# Substitutions in a minibinder for a WhiB family regulator

An arginine on one helix of the target meets a row of acidic side chains on the starting binder, close to a hydrophobic patch of leucine and phenylalanine. The target is a WhiB family transcriptional regulator from Scardovia wiggsiae, and the 74-residue binder approaches it with an N-terminal loop and two helices. Every structure and binding effect described here is computed, not measured.

Target sequence: MTSFRKTSAVRGKGSSVMAWQEAARCRGLSARRADELFFAERPTRSGTAQAVLFCHQCPVRCECAALGLAYSFEQGIFGGLPFYARKALRVLFYERVEVDHRAFERAAVRDRFVAFRDFIDKDPEVLVEAVVKGREDAHAAQRRRQATQPVQRVSRVPVGESVPMGAQGILF

Starting binder: NLVKLAQLQMAFGPDFKFILDNPELDKKAEKIDDEYNKKLEKLGKIKDRKEKIKEAEKVMEEYMKDMADLFGLN

Structure prediction before any mutation:
Amino acid sequence: MTSFRKTSAVRGKGSSVMAWQEAARCRGLSARRADELFFAERPTRSGTAQAVLFCHQCPVRCECAALGLAYSFEQGIFGGLPFYARKALRVLFYERVEVDHRAFERAAVRDRFVAFRDFIDKDPEVLVEAVVKGREDAHAAQRRRQATQPVQRVSRVPVGESVPMGAQGILF
Amino acid sequence: NLVKLAQLQMAFGPDFKFILDNPELDKKAEKIDDEYNKKLEKLGKIKDRKEKIKEAEKVMEEYMKDMADLFGLN
Repeated sequence: MTSFRKTSAVRGKGSSVMAWQEAARCRGLSARRADELFFAERPTRSGTAQAVLFCHQCPVRCECAALGLAYSFEQGIFGGLPFYARKALRVLFYERVEVDHRAFERAAVRDRFVAFRDFIDKDPEVLVEAVVKGREDAHAAQRRRQATQPVQRVSRVPVGESVPMGAQGILF
Repeated sequence: NLVKLAQLQMAFGPDFKFILDNPELDKKAEKIDDEYNKKLEKLGKIKDRKEKIKEAEKVMEEYMKDMADLFGLN
């Protein structure tokens, strides 16, 4: 297995929470190319795989995943994780980290980011678990739709810009 | 929207090249993705957390190697 490693850096106090963004591999991409790779309206298996490979080489992958959780993004790829995997990662967080759920959801984005980042830093294997659980959850949702007979409805994330992610479509 | 704003806050450089809009590559990637999707589904039978993670890491490492080979990145 490729070694999962996080970068430990001492930064100035005024910028330490978001200073990790300066080390992001996607720093080298234009906004247009980043949008095409990470936020494709109709993702392909090839495009998603390239984004996953790109993010895997990023030294701040865990922070990027935490950012996607903190802002509650429902599309795009953060830290190599599509939304279905980030949804599962959030569930794992609430199962394992003792927070007041209502207070946490109302906390500042910066405070949520720190909590998510610390969770992932303490156990980076949770990113792998999130992909596996996300696949399991997507398959369970697909089976539920099939069991209720086709009625022209498709069970989707209720956000208007959700990307269709088939149960068989996306691997980490 | 906030997704695009988050991306714009990241610094950008010039050199990574993606192969987009290539149907032949998409077809090959779909085949690889389907193969590893089936392997991940079988992991649902593993009850021990640490064992499940270990097997998942193997499957995902193979996936990334096969995709890197497909894109000429090895």

Each candidate carries one or two binder substitutions and is compared with the template, the best design so far.

## Phe71 to Tyr

What does Phe71 to Tyr do on the second helix? Predicted affinity decreases sharply. Phe71 lies against the target's Ser46, Ala49, Gln50 and Leu53, whereas the tyrosine candidate cannot be placed reliably. The added hydroxyl may lack room or a hydrogen-bond partner there.

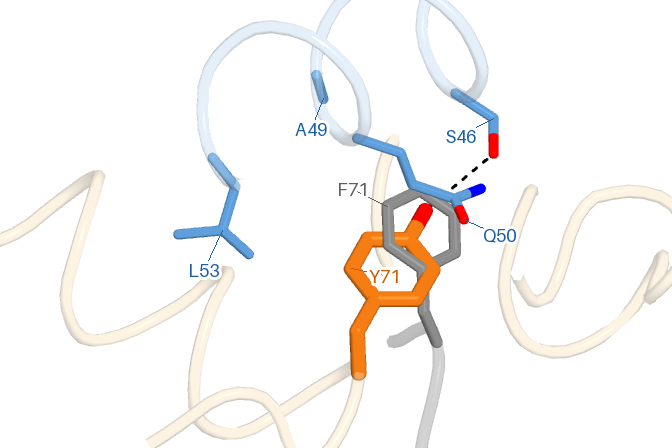
Phe71 to Tyr beside Ser46, Ala49, Gln50 and Leu53, with the old side chain gray, the new one orange and target residues blue. In every panel, a dashed line is a polar contact in that particular model; some don't hold up in repeat predictions, and the text doesn't count them.

## Glu30 to Tyr and Glu41 to Lys

How do Glu30 to Tyr and Glu41 to Lys fare on the first helix? Predicted affinity hardly moves. Tyr30 touches the target's Arg45 as the glutamate did, while Lys41 gives up a hydrogen bond to the target's His139 and finds no lasting partner. The starting design remains the template.

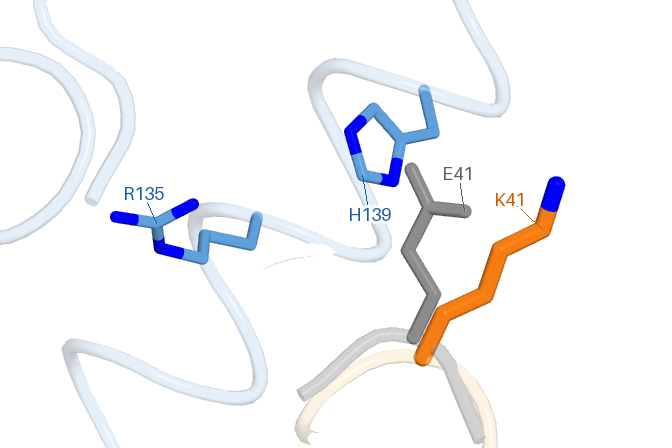
Glu41 to Lys, with target Arg135 and His139.

## Glu41 to Leu

What happens with Glu41 to Leu? It is expected to help, and this candidate becomes the template. The binder shifts, trading the hydrogen bond to His139 for leucine contacts with the target's Arg135, Glu136 and His139. Leucine can rest against the carbon portions of these side chains, and removing a negative charge near Glu136 may also contribute.

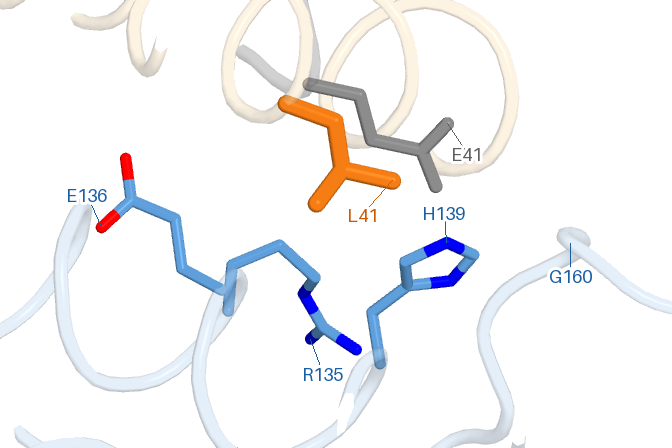
Glu41 to Leu, with target Arg135, Glu136, His139 and Gly160.

## Phe16 to Leu and Ala29 to Arg

What follows from Phe16 to Leu in the loop and Ala29 to Arg in the first helix? The pair is expected to hurt badly. Residue 16 only grazes the target in either form. Ala29 sits against the target's Arg45 and Ser46, but Arg29 retains only Ser46. As the binder moves, its Phe18 leaves the target's Leu29, Leu37 and Phe54. A bulky cation beside Arg45 is a plausible cause, though neither substitution is tested alone.

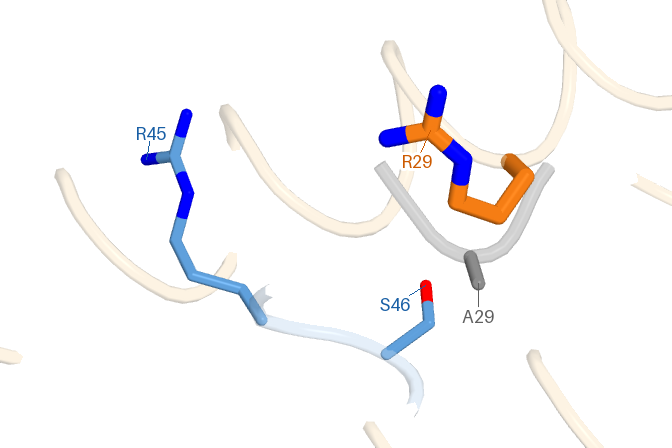
Ala29 to Arg, with target Arg45 and Ser46.

## Leu41 to Gln

Does Leu41 to Gln change the picture? Predicted affinity stays about level, and Leu41 is kept. Glutamine holds only the His139 contact, but in the shifted complex the binder's Asp33 gains a salt bridge to the target's Arg135. Being uncharged may matter more at position 41 than being hydrophobic.

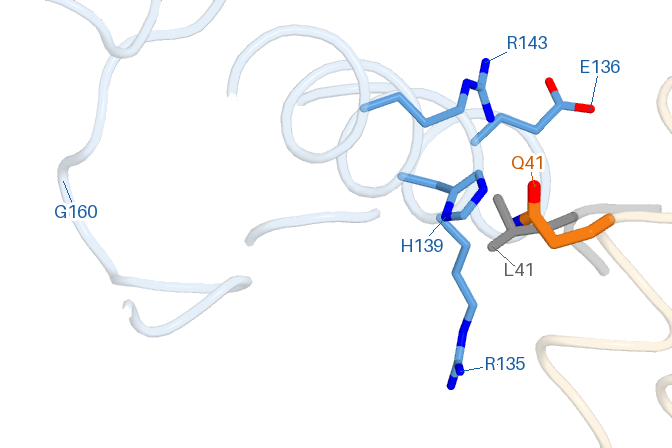
Leu41 to Gln, with target Arg135, Glu136, His139, Arg143 and Gly160.

## Glu30 to Arg and Phe71 to Leu

How do Glu30 to Arg and Phe71 to Leu combine? They are expected to make little difference. Arg30 still touches the target's Arg45 but loses the salt bridge that Glu30 makes in this template. Leu71 reaches only Gln50 of the ring's former partners. The binder resettles, with its Phe12 meeting the target's Phe54 and its Leu25 meeting Ser46, which may offset the losses.

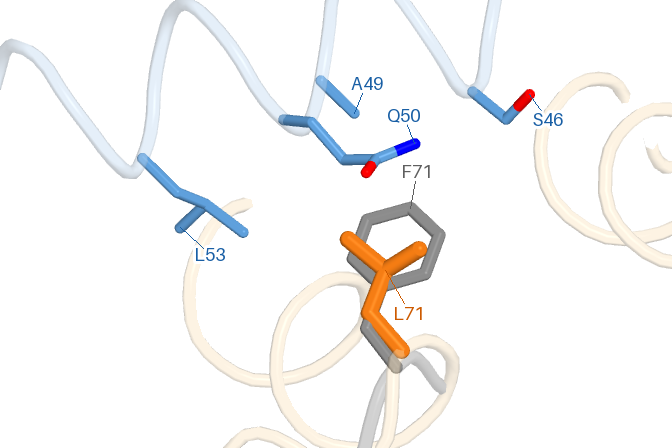
Phe71 to Leu, with target Ser46, Ala49, Gln50 and Leu53.

## Asp33 to Leu and Arg49 to Lys

What comes of Asp33 to Leu and Arg49 to Lys, one on each helix? Predicted affinity decreases steeply, and no dependable complex emerges. In the template, Asp33 forms a salt bridge with the target's Arg45, while Arg49 pairs with the target's Asp123 and Glu129 despite the nearby Arg96. Leucine has no charge to offer, and lysine makes fewer hydrogen bonds than arginine. Either could be responsible.

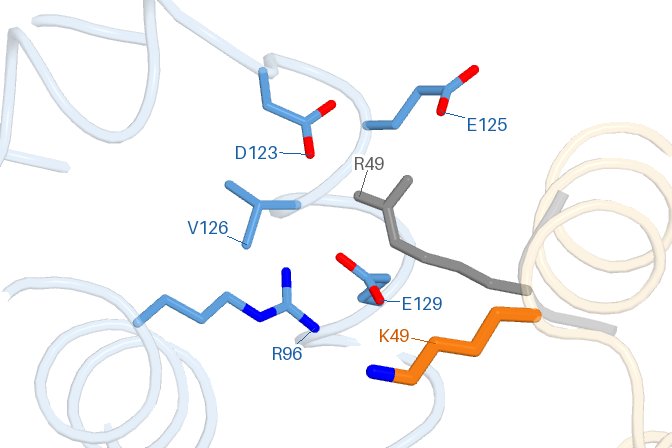
Arg49 to Lys, with target Arg96, Asp123, Glu125, Val126 and Glu129.

## Asp26 to Arg and Glu30 to Leu

What is the effect of Asp26 to Arg with Glu30 to Leu? Together they are expected to hurt greatly, leaving the binder's placement uncertain. In the template, Asp26 touches the target's Thr44 and Glu30 pairs with Arg45. Removing both acids and adding a positive charge probably makes this face of the helix a poor match for Arg45.

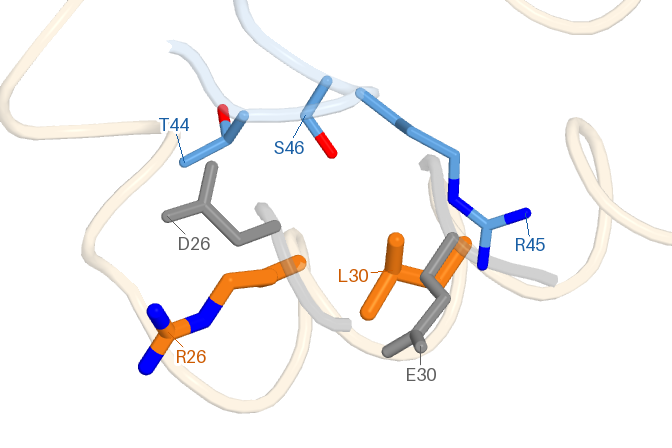
Asp26 to Arg and Glu30 to Leu, with target Thr44, Arg45 and Ser46.

## Glu30 to Met

And Glu30 to Met by itself? Predicted affinity is essentially unchanged. Methionine stays against Arg45 without the salt bridge. The binder's Asp26 gains hydrogen bonds to the backbone of Arg45 and Ser46, while its Lys52 loses a salt bridge to Glu136. The charge at position 30 seems dispensable, which casts suspicion on Arg26 in the previous candidate.

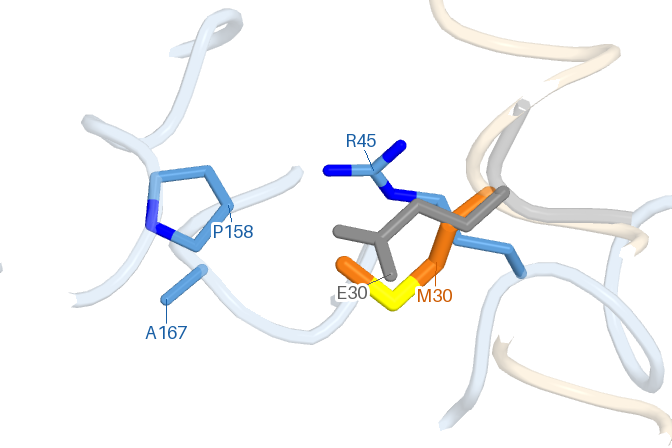
Glu30 to Met, with target Arg45, Pro158 and Ala167.

## Glu57 to Phe

How does Glu57 to Phe fare on the second helix? It is expected neither to help nor to hurt. Glu57 touches the target's Val128 and sits near the like-charged Glu125. Phenylalanine removes that pairing of negative charges and contacts both residues, yet these apparent gains bring no clear predicted benefit.

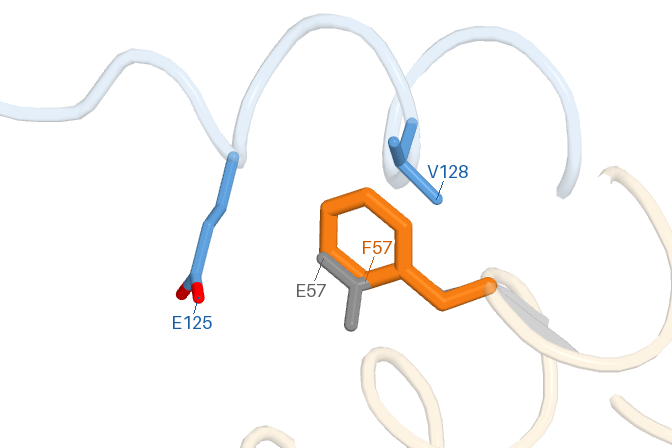
Glu57 to Phe, with target Glu125 and Val128.

## Met10 to Phe and Asp26 to Glu

What do Met10 to Phe and Asp26 to Glu do together? Predicted affinity increases, and both enter the template alongside Leu41. Met10 has no stable partner in the previous template, whereas Phe10 lies against the target's Leu53, His56 and Gln57 and makes a backbone hydrogen bond to Gln57.

Where Asp26 only touches Thr44, the longer Glu26 also reaches Arg45 and hydrogen-bonds to Ser46 and to the backbone of Arg45 and Ser46. With the binder shifted, its Phe12 meets the target's Phe54 and its Leu43 meets Val132. Both aromatic contact and the acid's longer reach could contribute, so the credit stays shared.

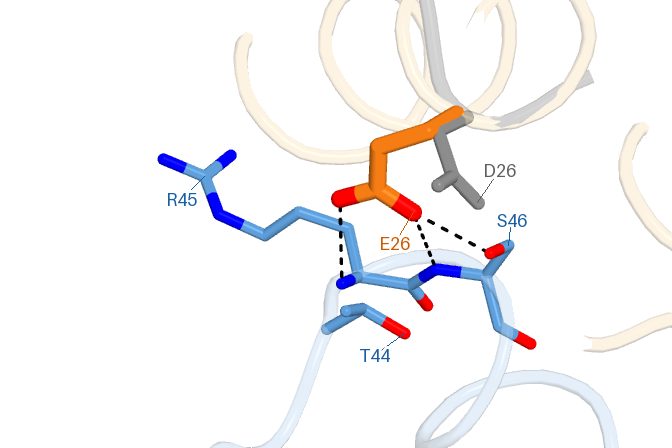
Asp26 to Glu, with target Thr44, Arg45 and Ser46.

## Leu2 to Tyr and Ala6 to Leu

What about Leu2 to Tyr and Ala6 to Leu, near the binder's N-terminus? Predicted affinity holds steady. Leu2 has no regular partner, but Tyr2 touches the target's Phe4, Pro124, Glu125 and Val128 and hydrogen-bonds to Arg61. Residue 6 exchanges a slight contact with His56 for one with Phe4. Ordering a flexible end may cost as much as these contacts return.

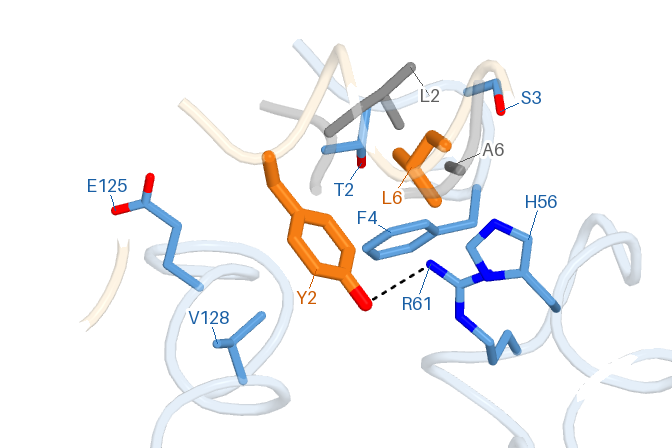
Leu2 to Tyr and Ala6 to Leu, with the old binder overlaid on the new pose, near target residues including Phe4, His56, Arg61, Glu125 and Val128.

## Phe16 to Trp and Leu20 to Ile

How does the loop respond to Phe16 to Trp and Leu20 to Ile? No real change in affinity is predicted. Phe16 merely brushes the target's Gln50, while Trp16 reaches the target's Leu37 and Phe54 and makes a backbone hydrogen bond to its Arg33. Ile20, however, loses leucine's contact with the target's Glu36, so gain and loss may cancel.

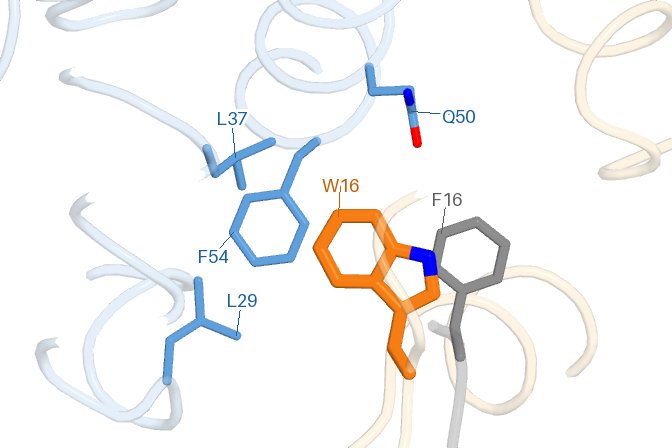
Phe16 to Trp, with target Leu29, Leu37, Gln50 and Phe54.

## Leu2 to Tyr

What does Leu2 to Tyr do alone? Predicted affinity stays where it is. The tyrosine replaces an unengaged leucine but now touches only the target's Pro124, suggesting that this end has no firmly preferred site.

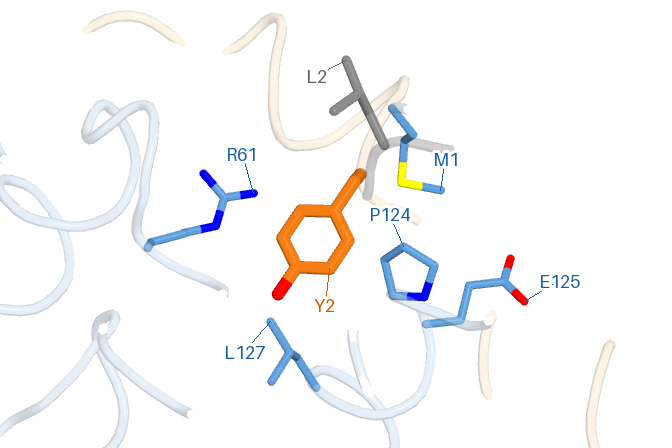
Leu2 to Tyr, with target Met1, Arg61, Pro124, Glu125 and Leu127.

## Leu43 to Ala and Gly44 to Ala

Do Leu43 to Ala and Gly44 to Ala matter, late in the first helix? The expected effect is negligible. Ala43 loses the target's Val132, and Ala44 touches Glu136 where glycine made a backbone hydrogen bond. The binder's Lys52 also loses its salt bridge to Glu136, so these contacts appear to be secondary.

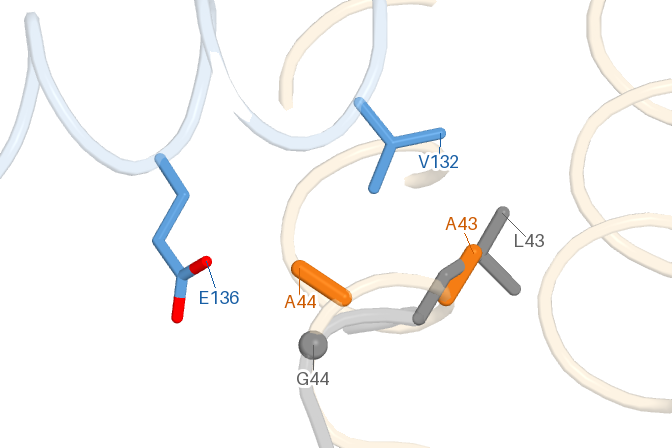
Leu43 to Ala and Gly44 to Ala, with target Val132 and Glu136.

## Asp33 to Pro

Where does Asp33 to Pro lead? Predicted affinity decreases heavily, and the model finds no trustworthy arrangement. Proline removes the salt bridge to the target's Arg45 and may also kink the helix. Both candidates lacking Asp33 fare poorly, which suggests the acid matters, although each has a second possible cause.

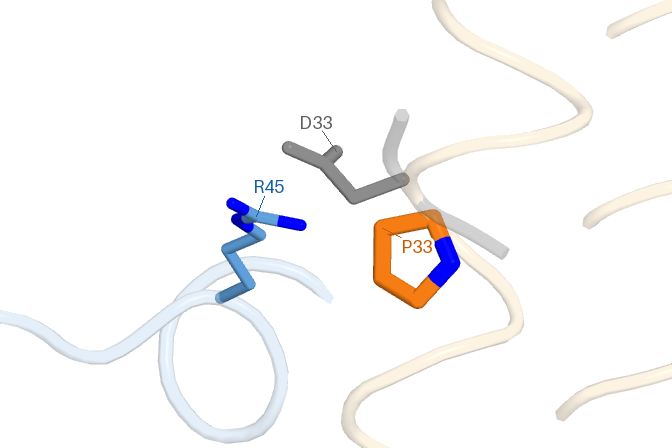
Asp33 to Pro, with target Arg45.

## Asn37 to Asp and Glu57 to Val

What results from Asn37 to Asp with Glu57 to Val? Predicted affinity is much the same. Asp37 turns a hydrogen bond with the target's Arg135 into a salt bridge and adds a hydrogen bond to His139. Val57 keeps the Val128 contact without a charge near Glu125. The binder shifts, though, and its Leu41 leaves Arg135 while Leu43 leaves Val132, perhaps cancelling the gains.

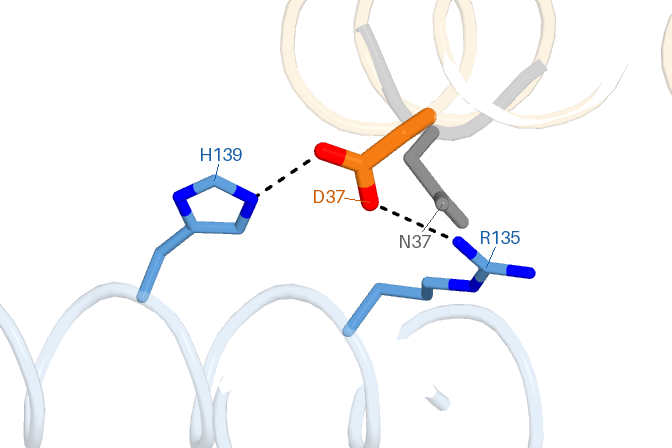
Asn37 to Asp, with target Arg135 and His139.

## Ile19 to Asp

How does Ile19 to Asp affect the loop? It is expected to be neutral. Both residues hydrogen-bond to the target's Gln50 through the backbone, which probably explains why such different side chains serve equally well.

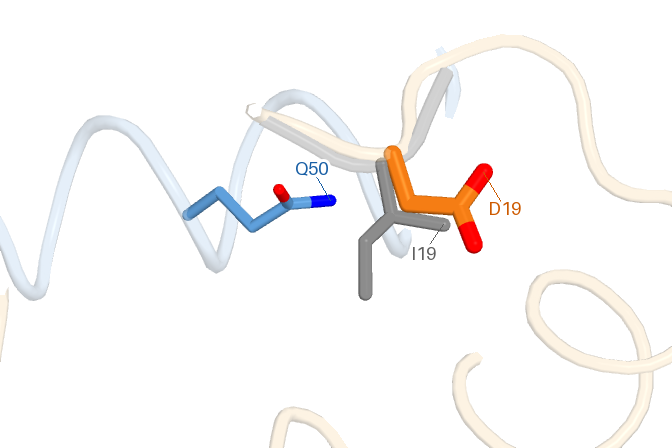
Ile19 to Asp, with target Gln50.

## What this target wants from a binder

The best design carries Met10 to Phe, Asp26 to Glu and Glu41 to Leu. Its predicted affinity is far above that of the start, and its interface is modelled with confidence.

Final binder: NLVKLAQLQFAFGPDFKFILDNPELEKKAEKIDDEYNKKLLKLGKIKDRKEKIKEAEKVMEEYMKDMADLFGLN

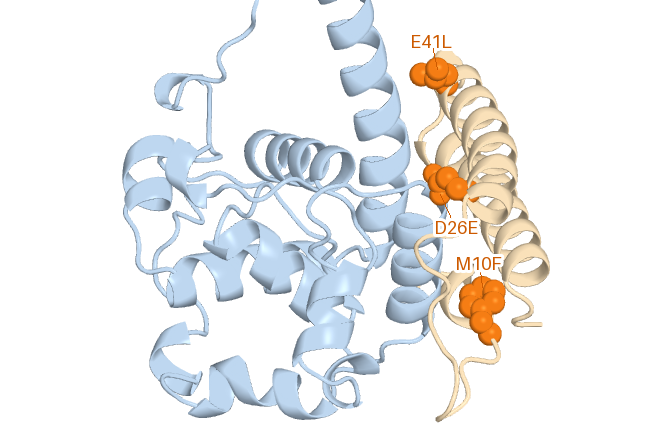
The final complex, with the target pale blue, the binder pale orange and the side chains that differ from the start as orange spheres.

The predictions favor an acidic face toward the target's Arg45, with binder Glu26 reaching the neighboring backbone, Asp33 and Asp34 forming salt bridges, and a small residue at 29. Position 30 tolerates varied side chains. Candidates with arginine at 26 or 29, or without Asp33, fare poorly, though the cause is not isolated.

They also favor nonpolar coverage around the target's Leu53 and Phe54, supplied by binder Phe10, Phe12, Phe18 and Phe71. Tyrosine is best avoided at 71, although leucine passes in one combination. Toward the target's Arg135 and His139, binder position 41 does best uncharged, as leucine or glutamine, and Arg49 is worth keeping opposite the target's Asp123 and Glu129. Extra contacts from binder positions 2, 6, 16, 37 and 57 bring no clear predicted gain in the combinations tried.